Redesigning a minibinder against a halobacterial winged helix-turn-helix protein

The target was a winged helix-turn-helix DNA-binding protein from Halobacteria, possibly a single domain of it.

Target sequence: MDQTTTIKTSRISIELRDVDEEILWLLLEGRCTPRYLAGEIGVVQQYISQRLSRLVENDVVTKVDRGLYELPDEYRQEVTADE

Starting binder sequence: SEEEEEEFLSSEEIAEAFRRVLELMEELRRMIEEGALASEEGREEFRRLLRETHRLLRRLMRKIPPSREEARRRIRELGRQSIRYLFIFMAAQQ

Modelled complex:
């Protein structure tokens, strides 16, 4: 059963699906393409692209170029500040 | 720069690292339930534990042999949970 997690902030009001959390977890390691994410997660690329669009609209993912996505620095810094 | 010259963790080392991550995850959950995120002090401690949790998960991701599919799947599950805690923390920063 696919269960959603609702996240509420004053800036962000988005219902995260399991696939969204997988995307965000993979983006912590670096920039990713939809093709890479689809392969790692095991879903069709079109679905990944749909979810990425939602995440970009909500400012939880940044599109840096055509087909290239990353986690915004403010989110990365909270869990990866040790470099 | 190709070969990750770091040796893979043994089965015992993997189990210990998972145990440590689970302890951290339980503490994070307790802090949320106890309302610790309402204070600056609690948010600072939560951030510290969350950073440690993520660092350990990244280390596990790098040092678990690719053939250990169950362990890698478990890391991804815990990674998803760490994302939830990150967003809960970001919301509390408001």
């Amino acid at each position: 059963m696919d269960q959603t997690t609702t996240i509420k902030t004053s800036r962000i009001s988005i219902e995260l699906r399991d696939v969204d959390e997988e995307i965000l977890w993979l983006l912590l390691e670096g920039r990713c393409t939809p093709r890479y994410l689809a392969g790692e997660i095991g879903v069709v690329q079109q679905y990944i692209s749909q979810r990425l669009s939602r995440l970009v609209e909500n400012d939880v993912v940044t599109k840096v170029d055509r087909g290239l996505y990353e986690l915004p620095d403010e989110y990365r810094q909270e869990v990866t500040a040790d470099e | 720069s190709e070969e990750e010259e770091e040796e893979f963790l043994s089965s015992e080392e993997i189990a210990e690292a998972f145990r440590r991550v689970l302890e951290l995850m339980e503490e994070l959950r307790r802090m949320i339930e106890e309302g610790a995120l309402a204070s600056e002090e609690g948010r600072e401690e939560f951030r510290r534990l969350l950073r440690e949790t993520h660092r350990l998960l990244r280390r596990l991701m790098r040092k678990i042999p690719p053939s250990r599919e169950e362990a890698r799947r478990r890391i991804r599950e815990l990674g998803r949970q760490s994302i939830r805690y990150l967003f809960i923390f970001m919301a509390a920063q408001q």

All the structures and binding effects described here were predicted by computation, and none was measured.

In the first trial, introducing H54M+L86I+F87H into the binder left its predicted affinity about the same, so the parent sequence stayed. On binder helix 2, M54 kept its hold on target V79 and traded L28 for W25. On helix 3, I86 also kept V79 and traded E78 for Y75. F87 had nestled among the target's I7, L16, L24, V60 and Y75, whereas the more polar histidine reached only L16. The contacts did not explain why that loss cost so little.

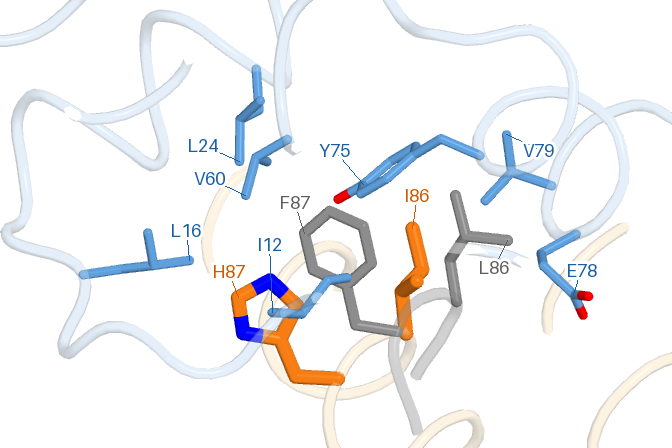
F87H and L86I, with old side chains in gray, new ones in orange and target residues, including L16, L24, Y75 and V79, in blue. Dashes in these pictures mark polar contacts in a single prediction; the text goes by what most predictions agree on, which may be fewer bonds.

For the L57V variant, predicted binding deteriorated. Both side chains rested against the target's W25 from helix 2, but valine is shorter and less suited to a helix, so it may have covered the ring less well. Binder Q94 also lost its hydrogen bond to target S10. Leucine stayed.

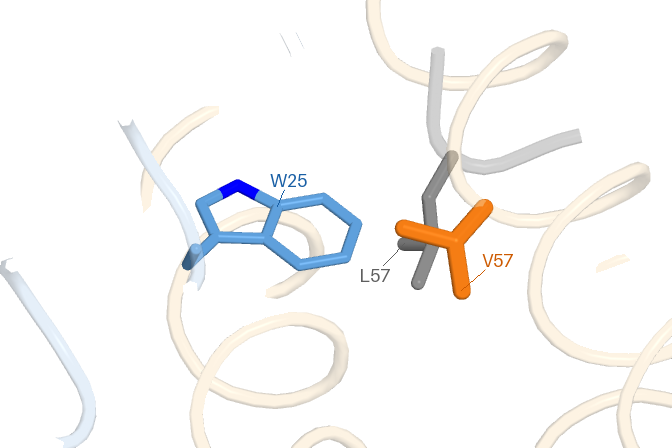
L57V beside target W25.

The binder with L50I+R80I+L86N was predicted to underperform the parent sequence by a wide margin, and could not be placed reliably on the target. In the parent sequence, L50 and L86 both leaned on target V79, while R80 formed a salt bridge with target E22. Removing a positive charge beside acidic residues and putting a polar amide into a greasy contact were both plausible causes, though the trial could not separate them.

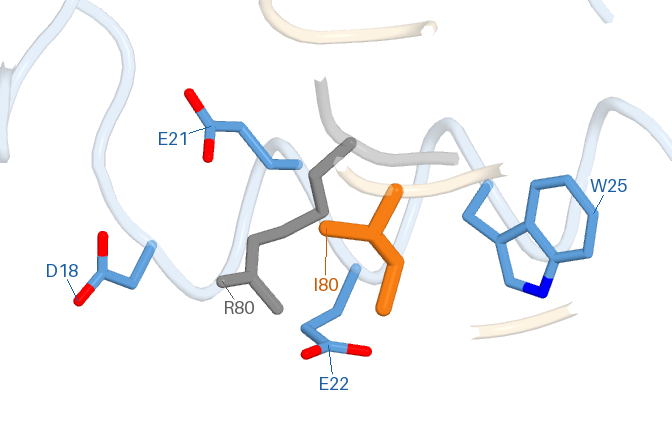
R80I with target D18, E21, E22 and W25.

Against the target, the R51Q+L57Y+L86N form was predicted to perform far worse than the parent sequence, again with no dependable binding geometry. Binder R51 had hydrogen-bonded to the backbone of target Q77 and E78, which a shorter glutamine might not reach, and tyrosine may have crowded target W25. L86N had now appeared in two steep declines, making it a suspect, but never on its own.

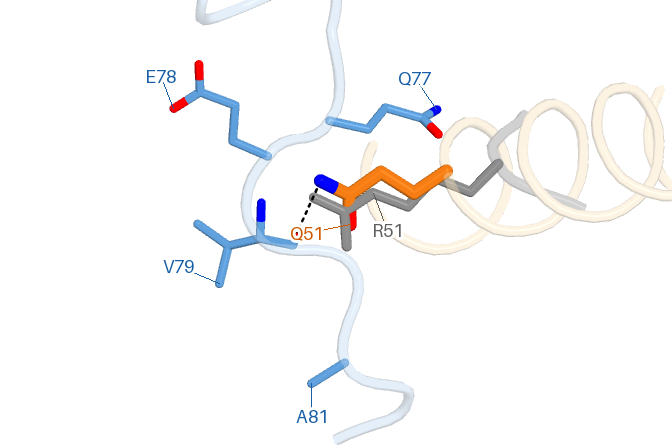
R51Q with target Q77, E78, V79 and A81.

I83L made for a worse binder in the model. From helix 3, isoleucine had touched the target's L24, W25 and L28. Leucine kept L24 and picked up E21, but left the other two. Binder R80 switched its salt bridging from target E22 to D18 and E21, and R51 lost its bond to the Q77 backbone. Since the two side chains are isomers, this hydrophobic patch seemed to care about shape, and isoleucine stayed.

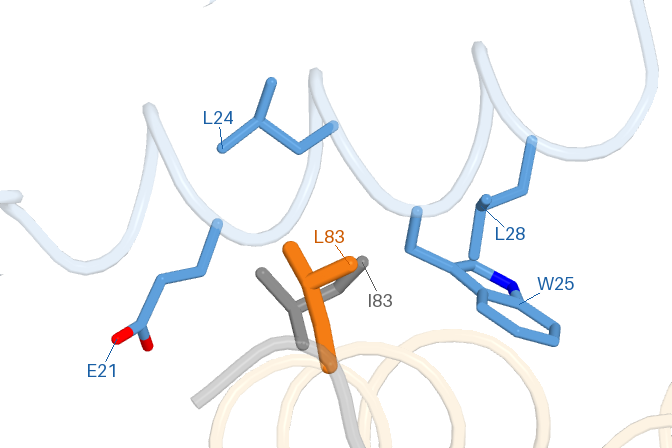
I83L among target E21, L24, W25 and L28.

When the binder took on H54N, its predicted engagement with the target was enhanced. Histidine had lain against target L28 and V79. Asparagine gave up those contacts and hydrogen-bonded to W25, whose ring NH is a natural partner for an amide oxygen. Binder I75 also came into contact with W25, and R80 with target D18, so the gain may have reflected a better fit overall. This variant became the parent sequence.

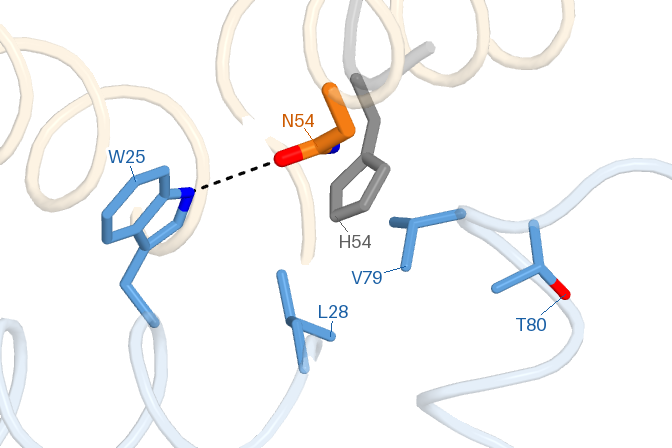
H54N with target W25, L28, V79 and T80.

Introducing R58K into the binder kept its predicted affinity about level. The helix 2 arginine had rested against target E29. Lysine formed a salt bridge there, touched W25 and hydrogen-bonded to its backbone. The added contacts brought no clear benefit, perhaps because exposed polar groups are nearly as well satisfied by water, and the substitution was set aside.

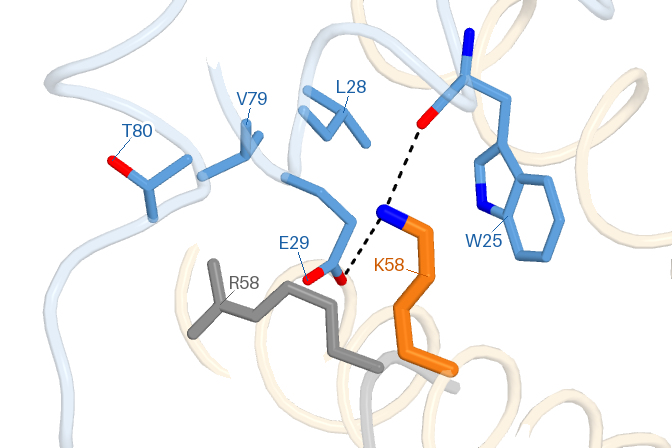
R58K with target W25, L28 and E29.

For the R47Q variant, predicted binding persisted essentially unchanged. On helix 2, a salt bridge to target E78 gave way to hydrogen bonds with that residue's side chain and backbone. Binder R51 gained contact with target A81, while helix 3 lost touch with L28, V60 and T9. A neutral polar partner apparently served E78 about as well as a charged one. The parent sequence stayed.

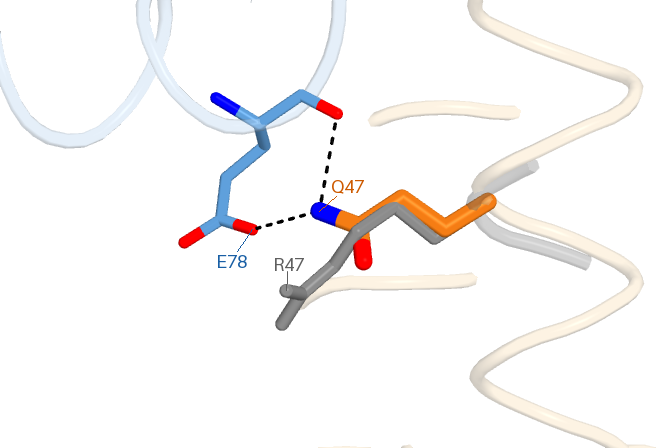
R47Q beside target E78.

The binder with I75M+R80N+I83H was predicted to fall far short of the parent sequence, and its position on the target was uncertain. All three sites lay on helix 3, where I75 and I83 had touched target W25 and R80 had paired with E22. Asparagine could not supply that charge, and histidine was probably a poor match for the patch where even leucine had fallen short. The share of each substitution remained unknown.

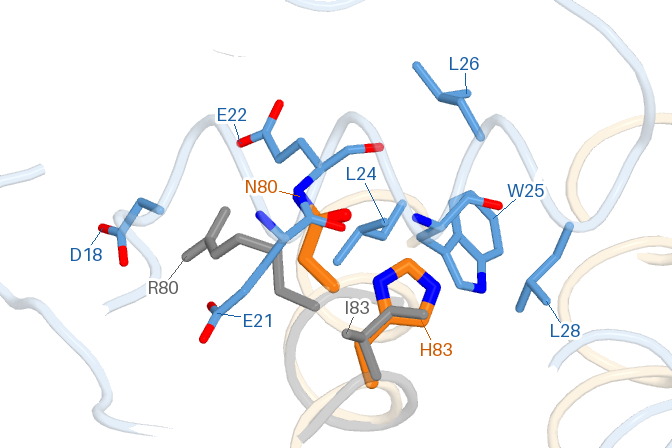
I83H and R80N, laid onto the earlier design's pose, with target D18, E21, E22, L24, W25 and L28.

The R47K+M61T+F87E form was expected to bind far worse than the parent sequence, and yielded no trustworthy complex. Lysine preserved the charge facing target E78, but threonine shortened the helix 2 side chain that had reached target W25. Glutamate put a negative charge where F87 had met the target's I7, L24, V60 and Y75. Burying a charge is costly, which made F87E a likely contributor, though an unproven one.

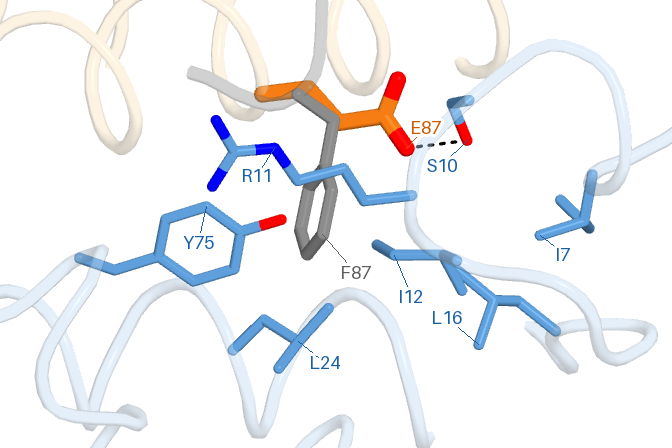
F87E with target I7, L16, L24 and Y75.

R58A made for an essentially unchanged binder in the prediction, and was not kept. Alanine only grazed target W25 and E29, the latter having been arginine's partner, and binder N54 lost its hydrogen bond to W25. Together with the lysine result, this suggested that position 58 contributed little, and that the N54 bond was not indispensable.

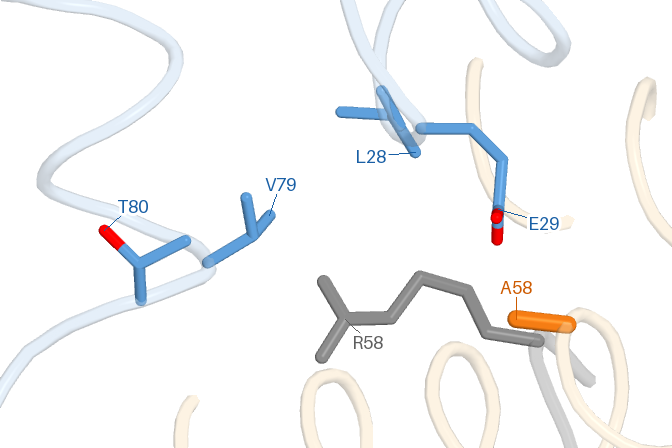
R58A with target L28, E29, V79 and T80.

With S82V, the binder's modelled engagement with the target improved. The helix 3 serine had scarcely reached target W25, whereas valine settled against it. Binder R80 gained a salt bridge to target D18, although F87 slipped away from V60 and A91 from T9. Replacing a small hydroxyl-bearing side chain with a nonpolar one probably buried the tryptophan more fully. This variant became the parent sequence.

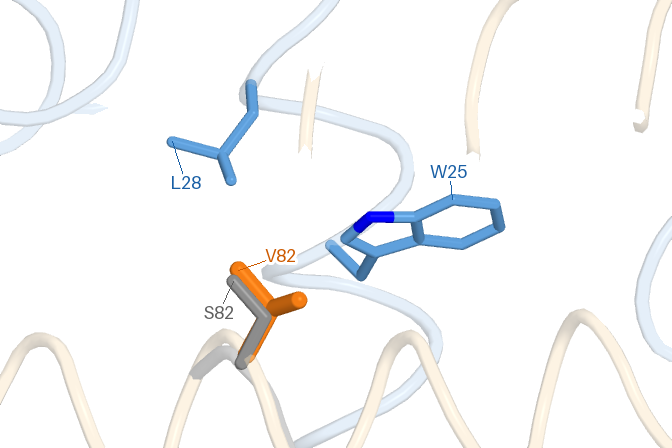
S82V with target W25 and L28.

Introducing E26A+T53A+K63R left predicted affinity about where it was. None of these binder positions, the first on helix 1 and the others on helix 2, made lasting contact with the target before or after. Elsewhere, binder R62 gained a salt bridge to target E29 and L86 lost contact with V79, to no clear net effect. The parent sequence stayed.

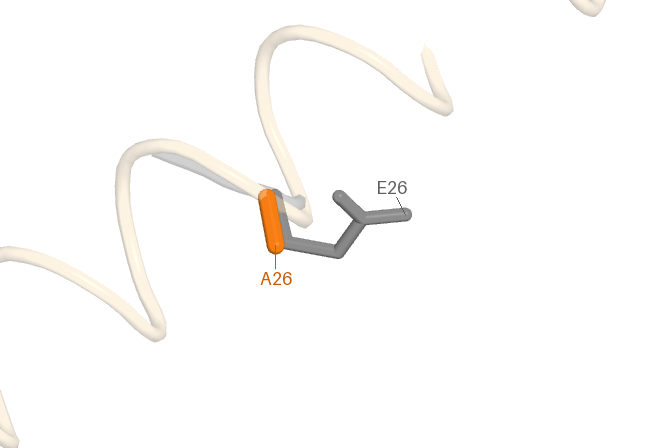
E26A, with no target residue near enough to be drawn.

For the R58N+R84N+F87E variant, predicted binding deteriorated sharply, and no convincing arrangement of the complex emerged. Binder R58 had been paired with target E29, but its earlier tolerance of alanine pointed toward the other two sites. R84N removed a helix 3 salt bridge to target E21 and a contact with T5, while F87E again brought charge to a hydrophobic site. Either or both could have been responsible.

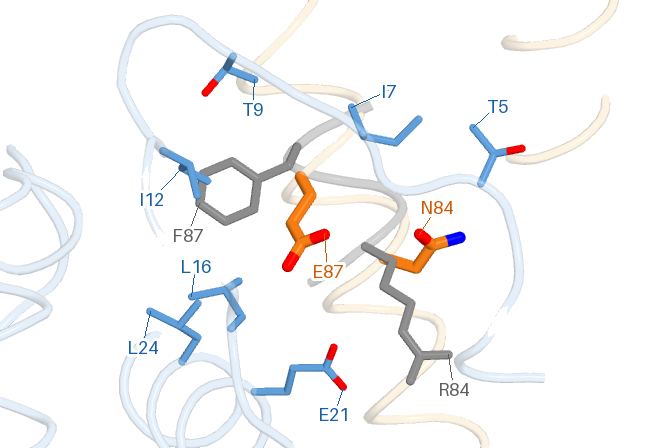
F87E and R84N with target T5, I7, E21 and L24.

The binder with R47Q+R58K+M90I was predicted to outbind the parent sequence, and replaced it. Q47 again exchanged the salt bridge to target E78 for hydrogen bonding, and K58 merely rested against target E29. Near the end of helix 3, I90 kept methionine's contact with target Y75 and added T9, while F87 lost L24. R47Q and R58K had each been neutral in an earlier parent sequence, hinting that the more rigid isoleucine helped. But M90I was never tried alone, so the gain belonged to the combination.

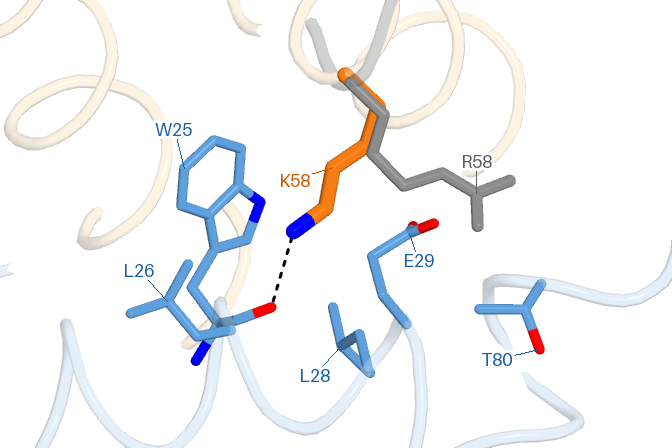
R58K with target W25, L28 and E29.

Against the target, the R72E form performed on a par with the parent sequence in the model, and was not kept. The helix 3 arginine had only brushed target E40, and glutamate made no persistent contact. This position was presumably too peripheral for even a charge reversal to matter.

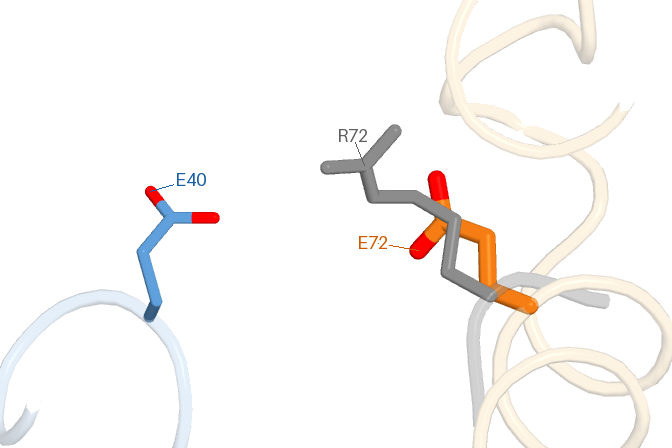
R72E near target E40.

N54Y made for a binder with about the same predicted affinity, so asparagine stayed. Tyrosine replaced the hydrogen bond to target W25 with one to E29 and laid its ring against W25, L28 and T80. Meanwhile binder I75 lost W25, R80 lost its salt bridge to D18, and I90 lost T9, perhaps offsetting those gains. Since so large a residue matched asparagine, the earlier advantage over histidine was unlikely to be simply a matter of size.

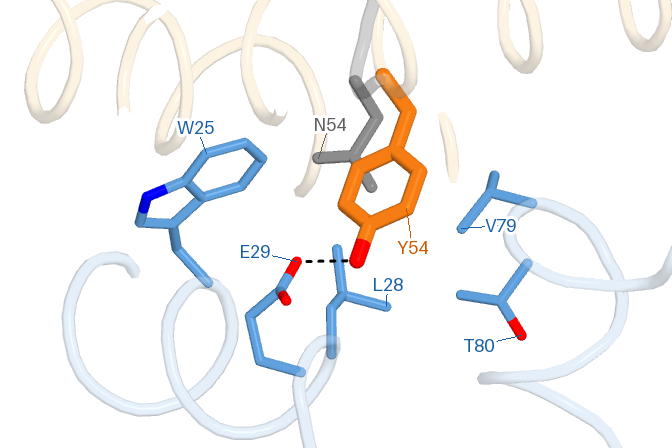
N54Y with target W25, L28, E29 and T80.

The best design overall carried R47Q+H54N+R58K+S82V+M90I. It was predicted to bind far better than the starting binder, with a confidently modelled interface.

Final binder sequence: SEEEEEEFLSSEEIAEAFRRVLELMEELRRMIEEGALASEEGREEFQRLLRETNRLLKRLMRKIPPSREEARRRIRELGRQVIRYLFIFIAAQQ

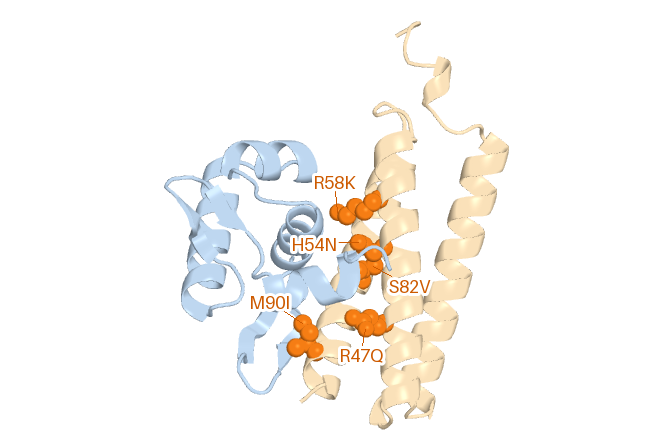
The final complex, with the target in pale blue, the binder in pale orange and the side chains that differ from the start as orange spheres.

Taken together, the predictions favored a binder that surrounded target W25 with well-fitted nonpolar side chains from helices 2 and 3: L57, M61, I75, V82 and I83. Valine beat serine at 82, while shortening L57 to valine or reshaping I83 to leucine hurt. At neighboring position 54, asparagine and tyrosine, each able to hydrogen-bond to the target, did equally well. Further nonpolar contact came from binder L50 and L86 on target V79, and from F87 and I90 around target I7, T9 and Y75.

The favored designs also faced the target's acidic D18, E21 and E22 with binder arginines 76, 80 and 84, and kept R51 on the backbone of target Q77 and E78. Position 47 accepted arginine or glutamine, and positions 58 and 72 were forgiving. The predictions argued against removing R80 or R84, placing asparagine at 86 or histidine at 83, and burying glutamate at 87, although each of those warnings came only from trials with several substitutions.